Scientist: The target is a Streptococcus N-acetyltransferase: MSVVKIRSQEPSDGPALFQLYAQQGWDSFSQELLEQLLTASHWLMLEQEGQIIGSARYLTDGLRTVYLCELLVKAEYRRQGYGSQLMAELRRRYPGLRIDLISGADIFYDSLKMTRRGMGYRSKPEI

The starting antibody Fv, numbered sequentially along each chain, is: VH: QVQLVQSGAEVKKPGSSVKVSCKSSGGKFTNFIFSWVRQAPGQGLDWMGGINVRNGIRAYAQKFQGRVTISADIFSNTAYMELNSLTSEDTAVYFCARAYVFRDDGGMDVWGQGTTVTVSS VL: QSALTQPPAVSGTPGQRVTISCSGSDSKVEEMFINWYQQFPGTAPKLLIYSDDSRPSVVPDRFSGSKSGTSASLAISGLQSEDEAEYYCAATQNVFKPWVFGGGTQLTVL

Predicted structure:
């Protein structure tokens, strides 16, 4: 019986996090970028027996809004309620703030009774 | 080199004020929340307040609200605590401590050496 | 605001395991993160445990933390004479929120 824990990030999480993101096919996240984001964003790490099996990256002012940037569970661990556990932990940490996101999984967020607020827009970076 | 270095001991008269400094090194100054914690002789730790350096937002314990001002200077990497209207009950060691702003479940992992403030007539 | 209650004193002998309790005054403590700090006379506190049961790498693994409901515990196994110190629990909701400290527990090593 494996014990699952949700915790904030540690500096040593970079390599495992890179493997998790690469498995998802999110190739725009280099290991260097992820290691920088570990020191520039808030994170939840979903850990099983010392192995990172999921993560959430979020931004917040601590006053009004939590913005969920990515929510990720390893493919072999999906559909076991871990995404819901990550969202519940985020709610537990910030019960008075709204949580905003751009959905890639509408059914999942609908099941959490989150409200659709409108279309998301993204400006492409200038190079 | 990660450290918090506080200003030296102070002897004050009742009714005056004291301002204690806490110079931070190691890591980016704006990545921390600085707290002030005091300890009266023979007593426990008493959280006074803190400041989020990144956005300037301050929080104070109710016990000290109205008497304490906490601030930070990003040019000198220094946090400050000023306590007004001193009484003998304010005789204590005053500690600064910092927590990494991006870890919600972390602790105050770096502490200053403490500053003794003695209030006597 | 929630309060944290600790026994004022605990004692043990070298090699034994001791525990120090920390009890929250209400159910809000159940949702908070518990830290433990060690303080020797004349020195600053030192973080031993954060996030209920996590240990900084520099802290020996004979120190462990736990939390159940509104109660938390610090356990020290293989007790050593140098463990004689004051121990504080503390709680917060998240990094932006105030800290609440327990009253402290003096550990004496007999």
């Amino acid at each position: 019986m494996s014990v699952v824990k949700i915790r904030s990030q540690e500096p040593s999480d970079g390599p495992a996090l890179f493997q998790l993101y690469a498995q998802q096919g999110w190739d725009s996240f280099s290991q260097e970028l992820l290691e920088q984001l570990l020191t520039a964003s808030h994170w939840l790490m979903l850990e099983q027996e010392g192995q990172i099996i999921g993560s959430a990256r979020y931004l917040t002012d601590g006053l009004r809004t939590v913005y969920l940037c990515e929510l990720l569970v390893k493919a072999e661990y999906r559909r076991q309620g871990y995404g819901s556990q990550l969202m519940a932990e985020l709610r537990r940490r910030y019960p008075g703030l709204r949580i905003d996101l751009i959905s890639g999984a509408d059914i999942f967020y609908d099941s959490l009774k989150m409200t659709r607020r409108g279309m998301g827009y993204r400006s492409k970076p200038e190079i | 080199q990660v450290q918090l270095v506080q200003s030296g001991a102070e002897v004050k008269k009742p009714g005056s004020s004291v301002k204690v400094s806490c110079k931070s090194s190691g890591g980016k100054f704006t990545n921390f929340i600085f707290s002030w914690v005091r300890q009266a002789p023979g007593q426990g730790l008493d959280w006074m307040g803190g400041i989020n350096v990144r956005n300037g937002i301050r929080a104070y314990a109710q016990k000290f609200q109205g008497r304490v001002t906490i601030s930070a200077d990003i040019f000198s990497n220094t946090a400050y605590m000023e306590l007004n209207s001193l009484t003998s009950e304010d005789t204590a060691v005053y500690f600064c401590a910092r927590a990494y702003v991006f870890r919600d479940d972390g602790g105050m992992d770096v502490w200053g050496q403490g500053t003794t403030v003695t209030v006597s007539s | 605001q929630s309060a944290l209650t600790q026994p004022p004193a605990v004692s043990g002998t070298p090699g034994q395991r001791v525990t120090i309790s920390c009890s929250g005054s209400d159910s809000k403590v159940e949702e908070m993160f518990i830290n433990w700090y060690q303080q020797f006379p004349g020195t600053a506190p030192k973080l031993l445990i954060y996030s209920d049961d996590s240990r900084p790498s520099v802290v020996p693994d004979r120190f462990s933390g736990s939390k159940s409901g509104t109660s938390a515990s610090l356990a020290i196994s293989g007790l050593q004479s140098e463990d004689e110190a004051e121990y504080y629990c503390a709680a917060t909701q998240n990094v932006f929120k105030p800290w609440v400290f327990g009253g402290g527990t003096q550990l004496t090593v007999l």

All structures and binding outcomes here are computed predictions, not experimental measurements.

What happens with heavy-chain Phe102→Ser + Asp105→Leu, in CDR-H3?

Colleague: The variant is a poorer predicted binder than the starting template. In the template, Phe102 rests against target residues Thr39 through His42, while Asp105 hydrogen-bonds to target Ser8 and forms a salt bridge with target Arg93. A leucine side chain can do neither of aspartate's jobs, but the variant has no reliable placement, and the two effects cannot be separated.

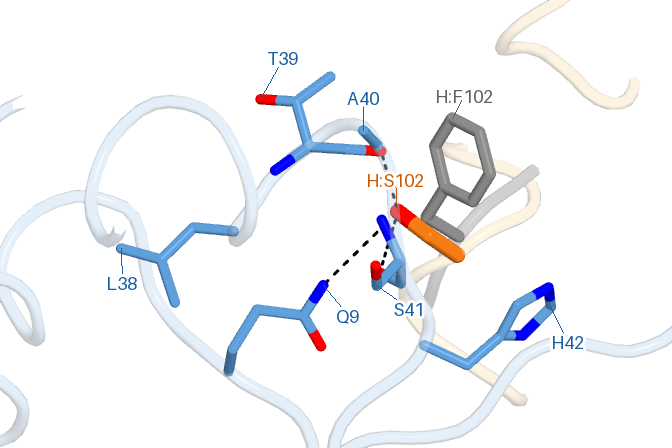
Heavy-chain Phe102→Ser near target Thr39 and His42, with the old side chain gray, the new one orange and target residues blue. The close-ups each come from a single predicted structure, whose polar contacts are dashed; the description keeps to bonds found in a majority of the models.

Scientist: And heavy-chain Asn31→Leu + Arg103→His, in CDR-H1 and CDR-H3?

Colleague: Predicted affinity falls. Position 31 only grazes target Thr39 either way. His103 keeps arginine's contact with target Ser8 and bonds to the target's Gln9 backbone, but loses the salt bridge to target Glu10. Neighboring CDR-H3 hydrogen bonds also disappear, despite gains elsewhere. Shorter, mostly neutral histidine probably suits this acidic spot less well.

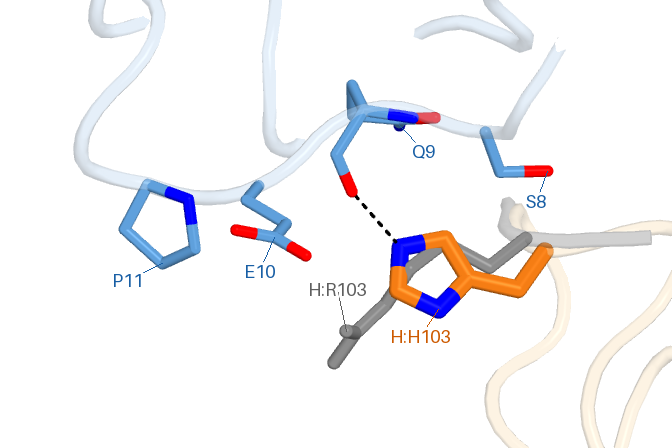
Heavy-chain Arg103→His beside target Ser8, Gln9 and Glu10.

Scientist: What about heavy-chain Tyr100→Asn + light-chain Glu31→Asn?

Colleague: That is a predicted gain, and it becomes the template. In CDR-H3, Asn100 gives up tyrosine's packing and hydrogen bond with target Thr39. In CDR-L1, position 31 keeps its backbone bond to target Arg92. Light-chain Gln93 newly touches target Pro95, but the contacts don't clearly explain the gain, and neither change can take sole credit.

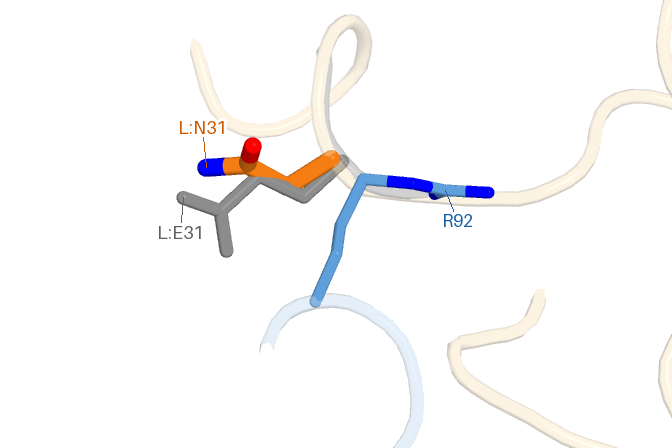
Light-chain Glu31→Asn next to target Arg92.

Scientist: How does light-chain Phe33→Tyr + Tyr50→Val + Ser54→Arg fare?

Colleague: It brings a large predicted loss, with no dependable pose. In the template, Phe33 of CDR-L1 lies against target Arg92 and Arg93, framework Tyr50 hydrogen-bonds to target Glu10, and Ser54 of CDR-L2 to target Lys5. Valine lacks the bonding hydroxyl, and arginine might repel the lysine, though any of the three could be responsible.

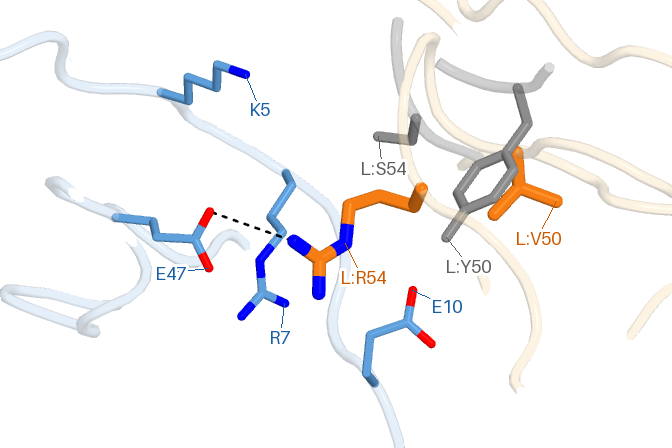
Light-chain Ser54→Arg + Tyr50→Val near target Lys5, Arg7 and Glu10.

Scientist: And light-chain Asn31→Tyr + Phe33→Tyr + Asp53→Asn?

Colleague: Predicted affinity falls sharply, and again the binding position is uncertain. Neutralizing Asp53 in CDR-L2 removes the charge behind its salt bridge with target Lys5. The two tyrosines add bulk where CDR-L1 meets the target helix bearing Arg92 and Arg93, which may disturb the fit.

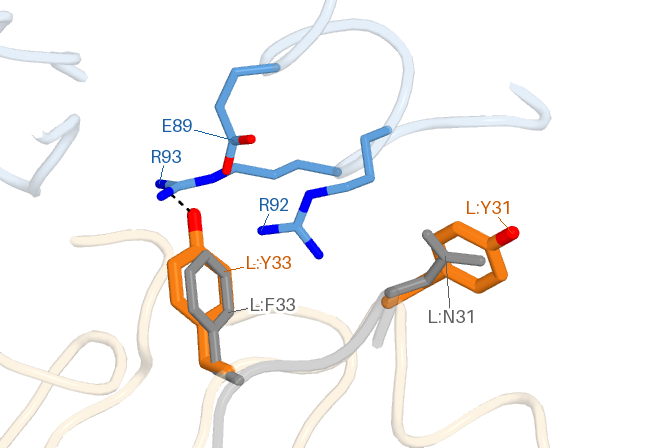
Light-chain Phe33→Tyr + Asn31→Tyr beside target Glu89, Arg92 and Arg93.

Scientist: What comes of light-chain Gln93→Asp + Phe96→Trp, in CDR-L3?

Colleague: The pair is computed to be very unfavorable, leaving no trustworthy pose. The template's Gln93 bonds to the target's Arg92 backbone, and Phe96 nestles among target His42, Thr60, Gly62 and Tyr94. Aspartate is shorter and its side chain cannot donate a hydrogen bond, while tryptophan may be too large for that niche.

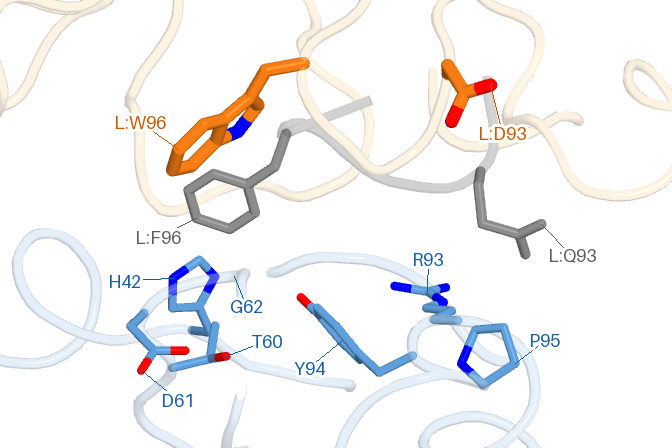
Light-chain Phe96→Trp + Gln93→Asp with target Thr60, Gly62, Tyr94 and Pro95.

Scientist: How about heavy-chain Asp104→Phe + heavy-chain Asp105→His + light-chain Tyr50→Ser?

Colleague: This is a far poorer predicted binder, which cannot be placed with confidence. In the template, Asp104 hydrogen-bonds to target Tyr58 and Tyr94, and both aspartates pair with target Arg93. Removing both charges probably unravels that network, and serine may fall short of target Glu10, which Tyr50 reaches.

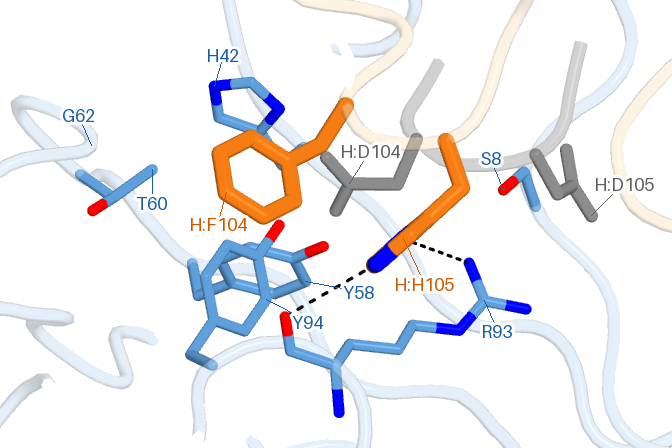
Heavy-chain Asp104→Phe + Asp105→His among target Ser8, Tyr58, Arg93 and Tyr94.

Scientist: And heavy-chain Val101→Ala + Asp104→Tyr, both in CDR-H3?

Colleague: The modelled interface deteriorates badly. Position 101 loses its backbone bond to target His42. Tyr104 still lies against target Arg93 and Tyr94, but trades aspartate's salt bridge and bonds to the target tyrosines for backbone interactions. The antibody shifts, pulling heavy-chain Ile57 off target Leu63, perhaps because the ring needs more room.

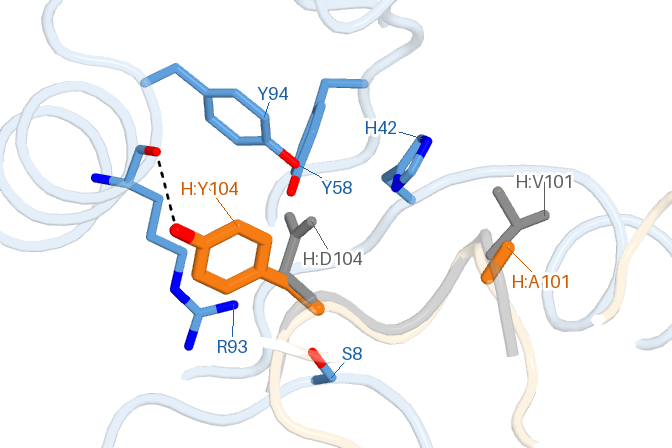
Heavy-chain Asp104→Tyr + Val101→Ala near target His42, Tyr58, Arg93 and Tyr94.

Scientist: What does heavy-chain Thr30→Ser + Val53→Ala + Ala99→Met do?

Colleague: Predicted affinity rises, and all three changes join the template. These positions, one in each heavy-chain CDR, make no lasting target contact before or after. Elsewhere, heavy-chain Phe102 gains a backbone bond to target His42 and light-chain Phe96 reaches target Asp61, while heavy-chain Asp104 loses its salt bridge. The benefit may be indirect, through loop shape.

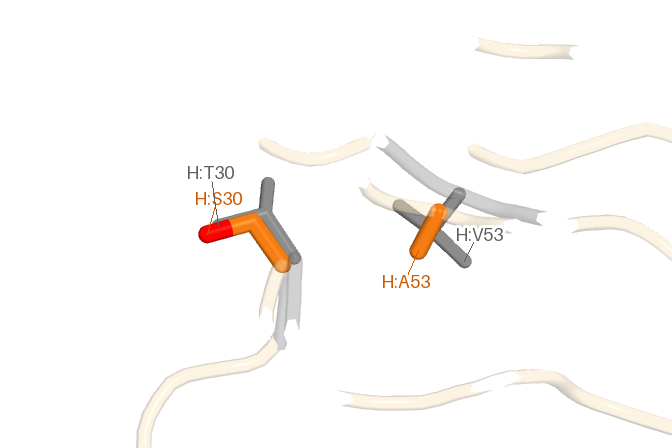
Heavy-chain Thr30→Ser + Val53→Ala, with no target residue near enough to draw.

Scientist: What about light-chain Asn31→Tyr + Asn94→Gly?

Colleague: The predicted loss is large. Tyr31 retains the backbone bond to target Arg92, but Gly94 in CDR-L3 loses both asparagine's bond to the target's Arg93 backbone and its contact with target Tyr94. Light-chain Phe33 also slips off target Arg92. Glycine may loosen the loop, though the tyrosine could contribute too.

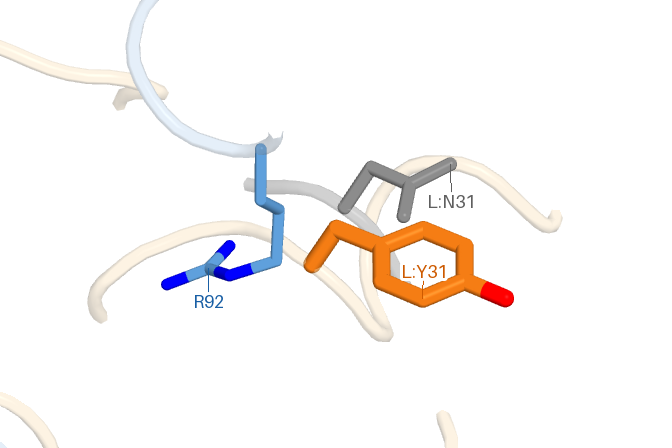
Light-chain Asn31→Tyr beside target Arg92.

Scientist: And heavy-chain Asp104→Tyr + light-chain Phe96→Tyr?

Colleague: Predicted affinity drops steeply, and no reliable pose emerges. The template's Asp104 hydrogen-bonds to target His42, Tyr58 and Tyr94, an arrangement suited to a compact carboxylate. Every aromatic replacement there has accompanied a large loss, so I suspect that change, although this pair cannot show what Tyr96 does alone.

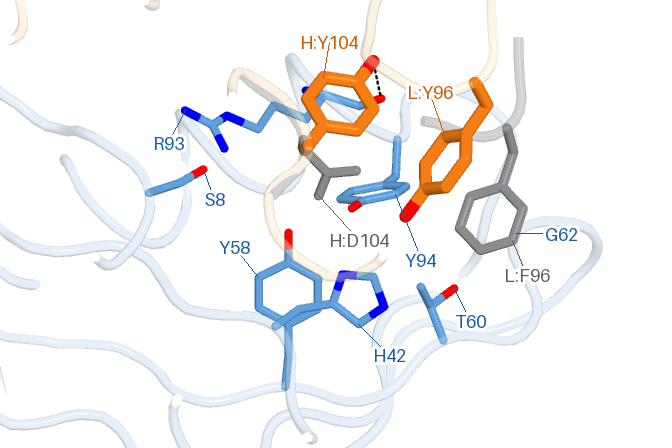
Heavy-chain Asp104→Tyr + light-chain Phe96→Tyr among target His42, Tyr58, Thr60 and Tyr94.

Scientist: How does light-chain Asn31→Tyr + Lys97→Gly turn out?

Colleague: It is computed to be strongly unfavorable. Tyr31 keeps its backbone bond to target Arg92 and adds packing there. Position 97 has no steady hold on the target either way, yet its CDR-L3 neighbor Gln93 loses its bond to the target's Arg92 backbone. Glycine might again unsettle the loop, but Tyr31, now part of three large losses, is also suspect.

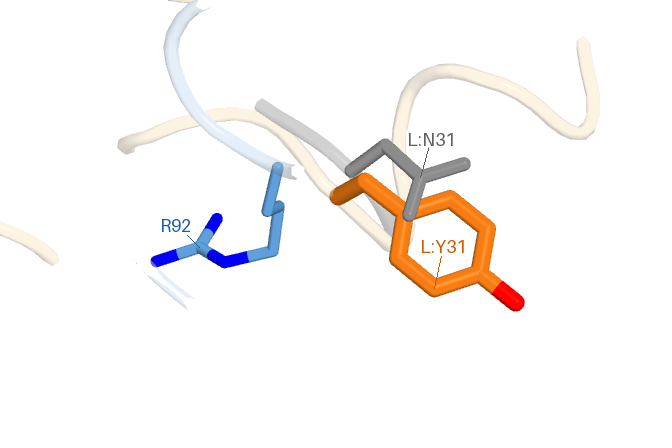
Light-chain Asn31→Tyr shown with target Arg92.

Scientist: What happens with heavy-chain Phe102→Ser + light-chain Phe96→Tyr?

Colleague: The modelled interface improves, making this the template. Ser102 exchanges much of the ring's packing for hydrogen bonds to target Gln9 and the target's Thr39 and Ser41 backbone, while keeping target His42. Heavy-chain Arg54 now bonds to the target's Thr39 and Ala40 backbone, perhaps using the vacated space. Tyr96 retains most of its packing and adds a bond to the target's Thr60 backbone.

Both sites seem to offer backbone groups to a well-placed hydroxyl, though neither change is isolated. Each appears earlier in a losing variant, which suggests that their partners there, heavy-chain Asp105→Leu and Asp104→Tyr, cause the damage. For serine, however, the template also differs.

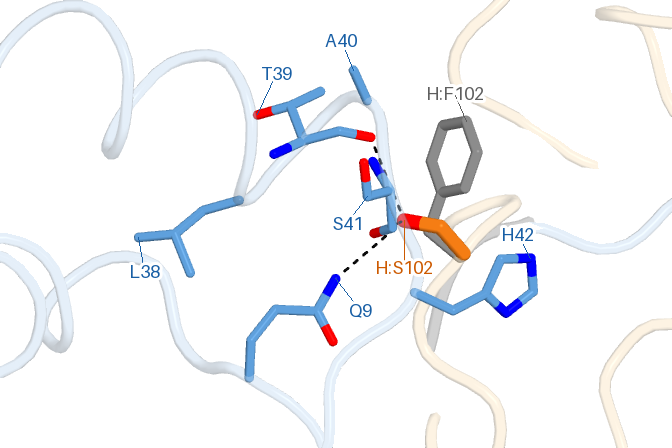
Heavy-chain Phe102→Ser beside target Gln9, Thr39, Ser41 and His42.

Scientist: And heavy-chain Ile57→Leu + light-chain Phe33→Trp?

Colleague: That variant is a much poorer predicted binder. Leu57 in CDR-H2 touches target Leu63 as isoleucine does. Trp33 keeps target Arg93 but leaves target Arg92 for target Leu44 and Glu89. The larger ring may sit less well along the helix, though the contacts hardly account for so large a loss.

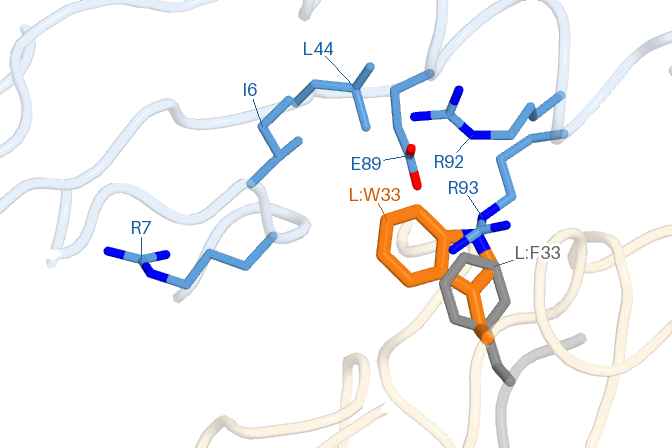
Light-chain Phe33→Trp near target Leu44, Glu89, Arg92 and Arg93.

Scientist: Which design is best overall?

Colleague: The one carrying heavy-chain Thr30→Ser + Val53→Ala + Ala99→Met + Tyr100→Asn + Phe102→Ser and light-chain Glu31→Asn + Phe96→Tyr. It is a far better predicted binder than the start, with a confidently modelled interface: VH: QVQLVQSGAEVKKPGSSVKVSCKSSGGKFSNFIFSWVRQAPGQGLDWMGGINARNGIRAYAQKFQGRVTISADIFSNTAYMELNSLTSEDTAVYFCARMNVSRDDGGMDVWGQGTTVTVSS VL: QSALTQPPAVSGTPGQRVTISCSGSDSKVENMFINWYQQFPGTAPKLLIYSDDSRPSVVPDRFSGSKSGTSASLAISGLQSEDEAEYYCAATQNVYKPWVFGGGTQLTVL

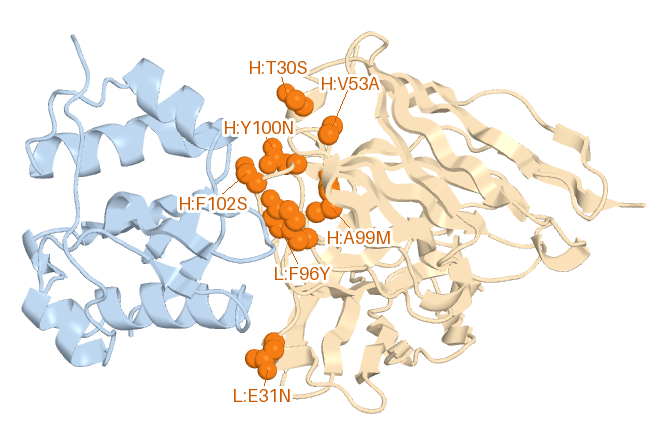
The final complex, with the target pale blue, the binder pale orange and side chains that differ from the start as orange spheres.

Scientist: So what does this target want from a binder?

Colleague: The predictions favor a polar CDR-H3. On the heavy chain, that means small, hydrogen-bonding Ser102 against the target backbone, positive Arg103 opposite target Glu10, compact Asp104 among target His42, Tyr58 and Tyr94, and negative Asp105 by target Ser8 and Arg93. Heavy-chain Ile57 adds a hydrophobic contact with target Leu63.

On the light chain, they favor single aromatic rings, Phe33 against target Arg92 and Arg93 and Tyr96 by target Thr60 through Gly62. Light-chain Asn31, Gln93 and Asn94 hydrogen-bond to those same arginines, while light-chain Tyr50 meets target Glu10 and light-chain Asp53 and Ser54 meet target Lys5.

They disfavor variants that replace heavy-chain Arg103, Asp104 or Asp105 and, on the light chain, those with tryptophan at 33 or 96, tyrosine at 31 or 33, small residues at 50, or glycine at 94 or 97. Every variant combines changes, so each single-position preference remains an inference.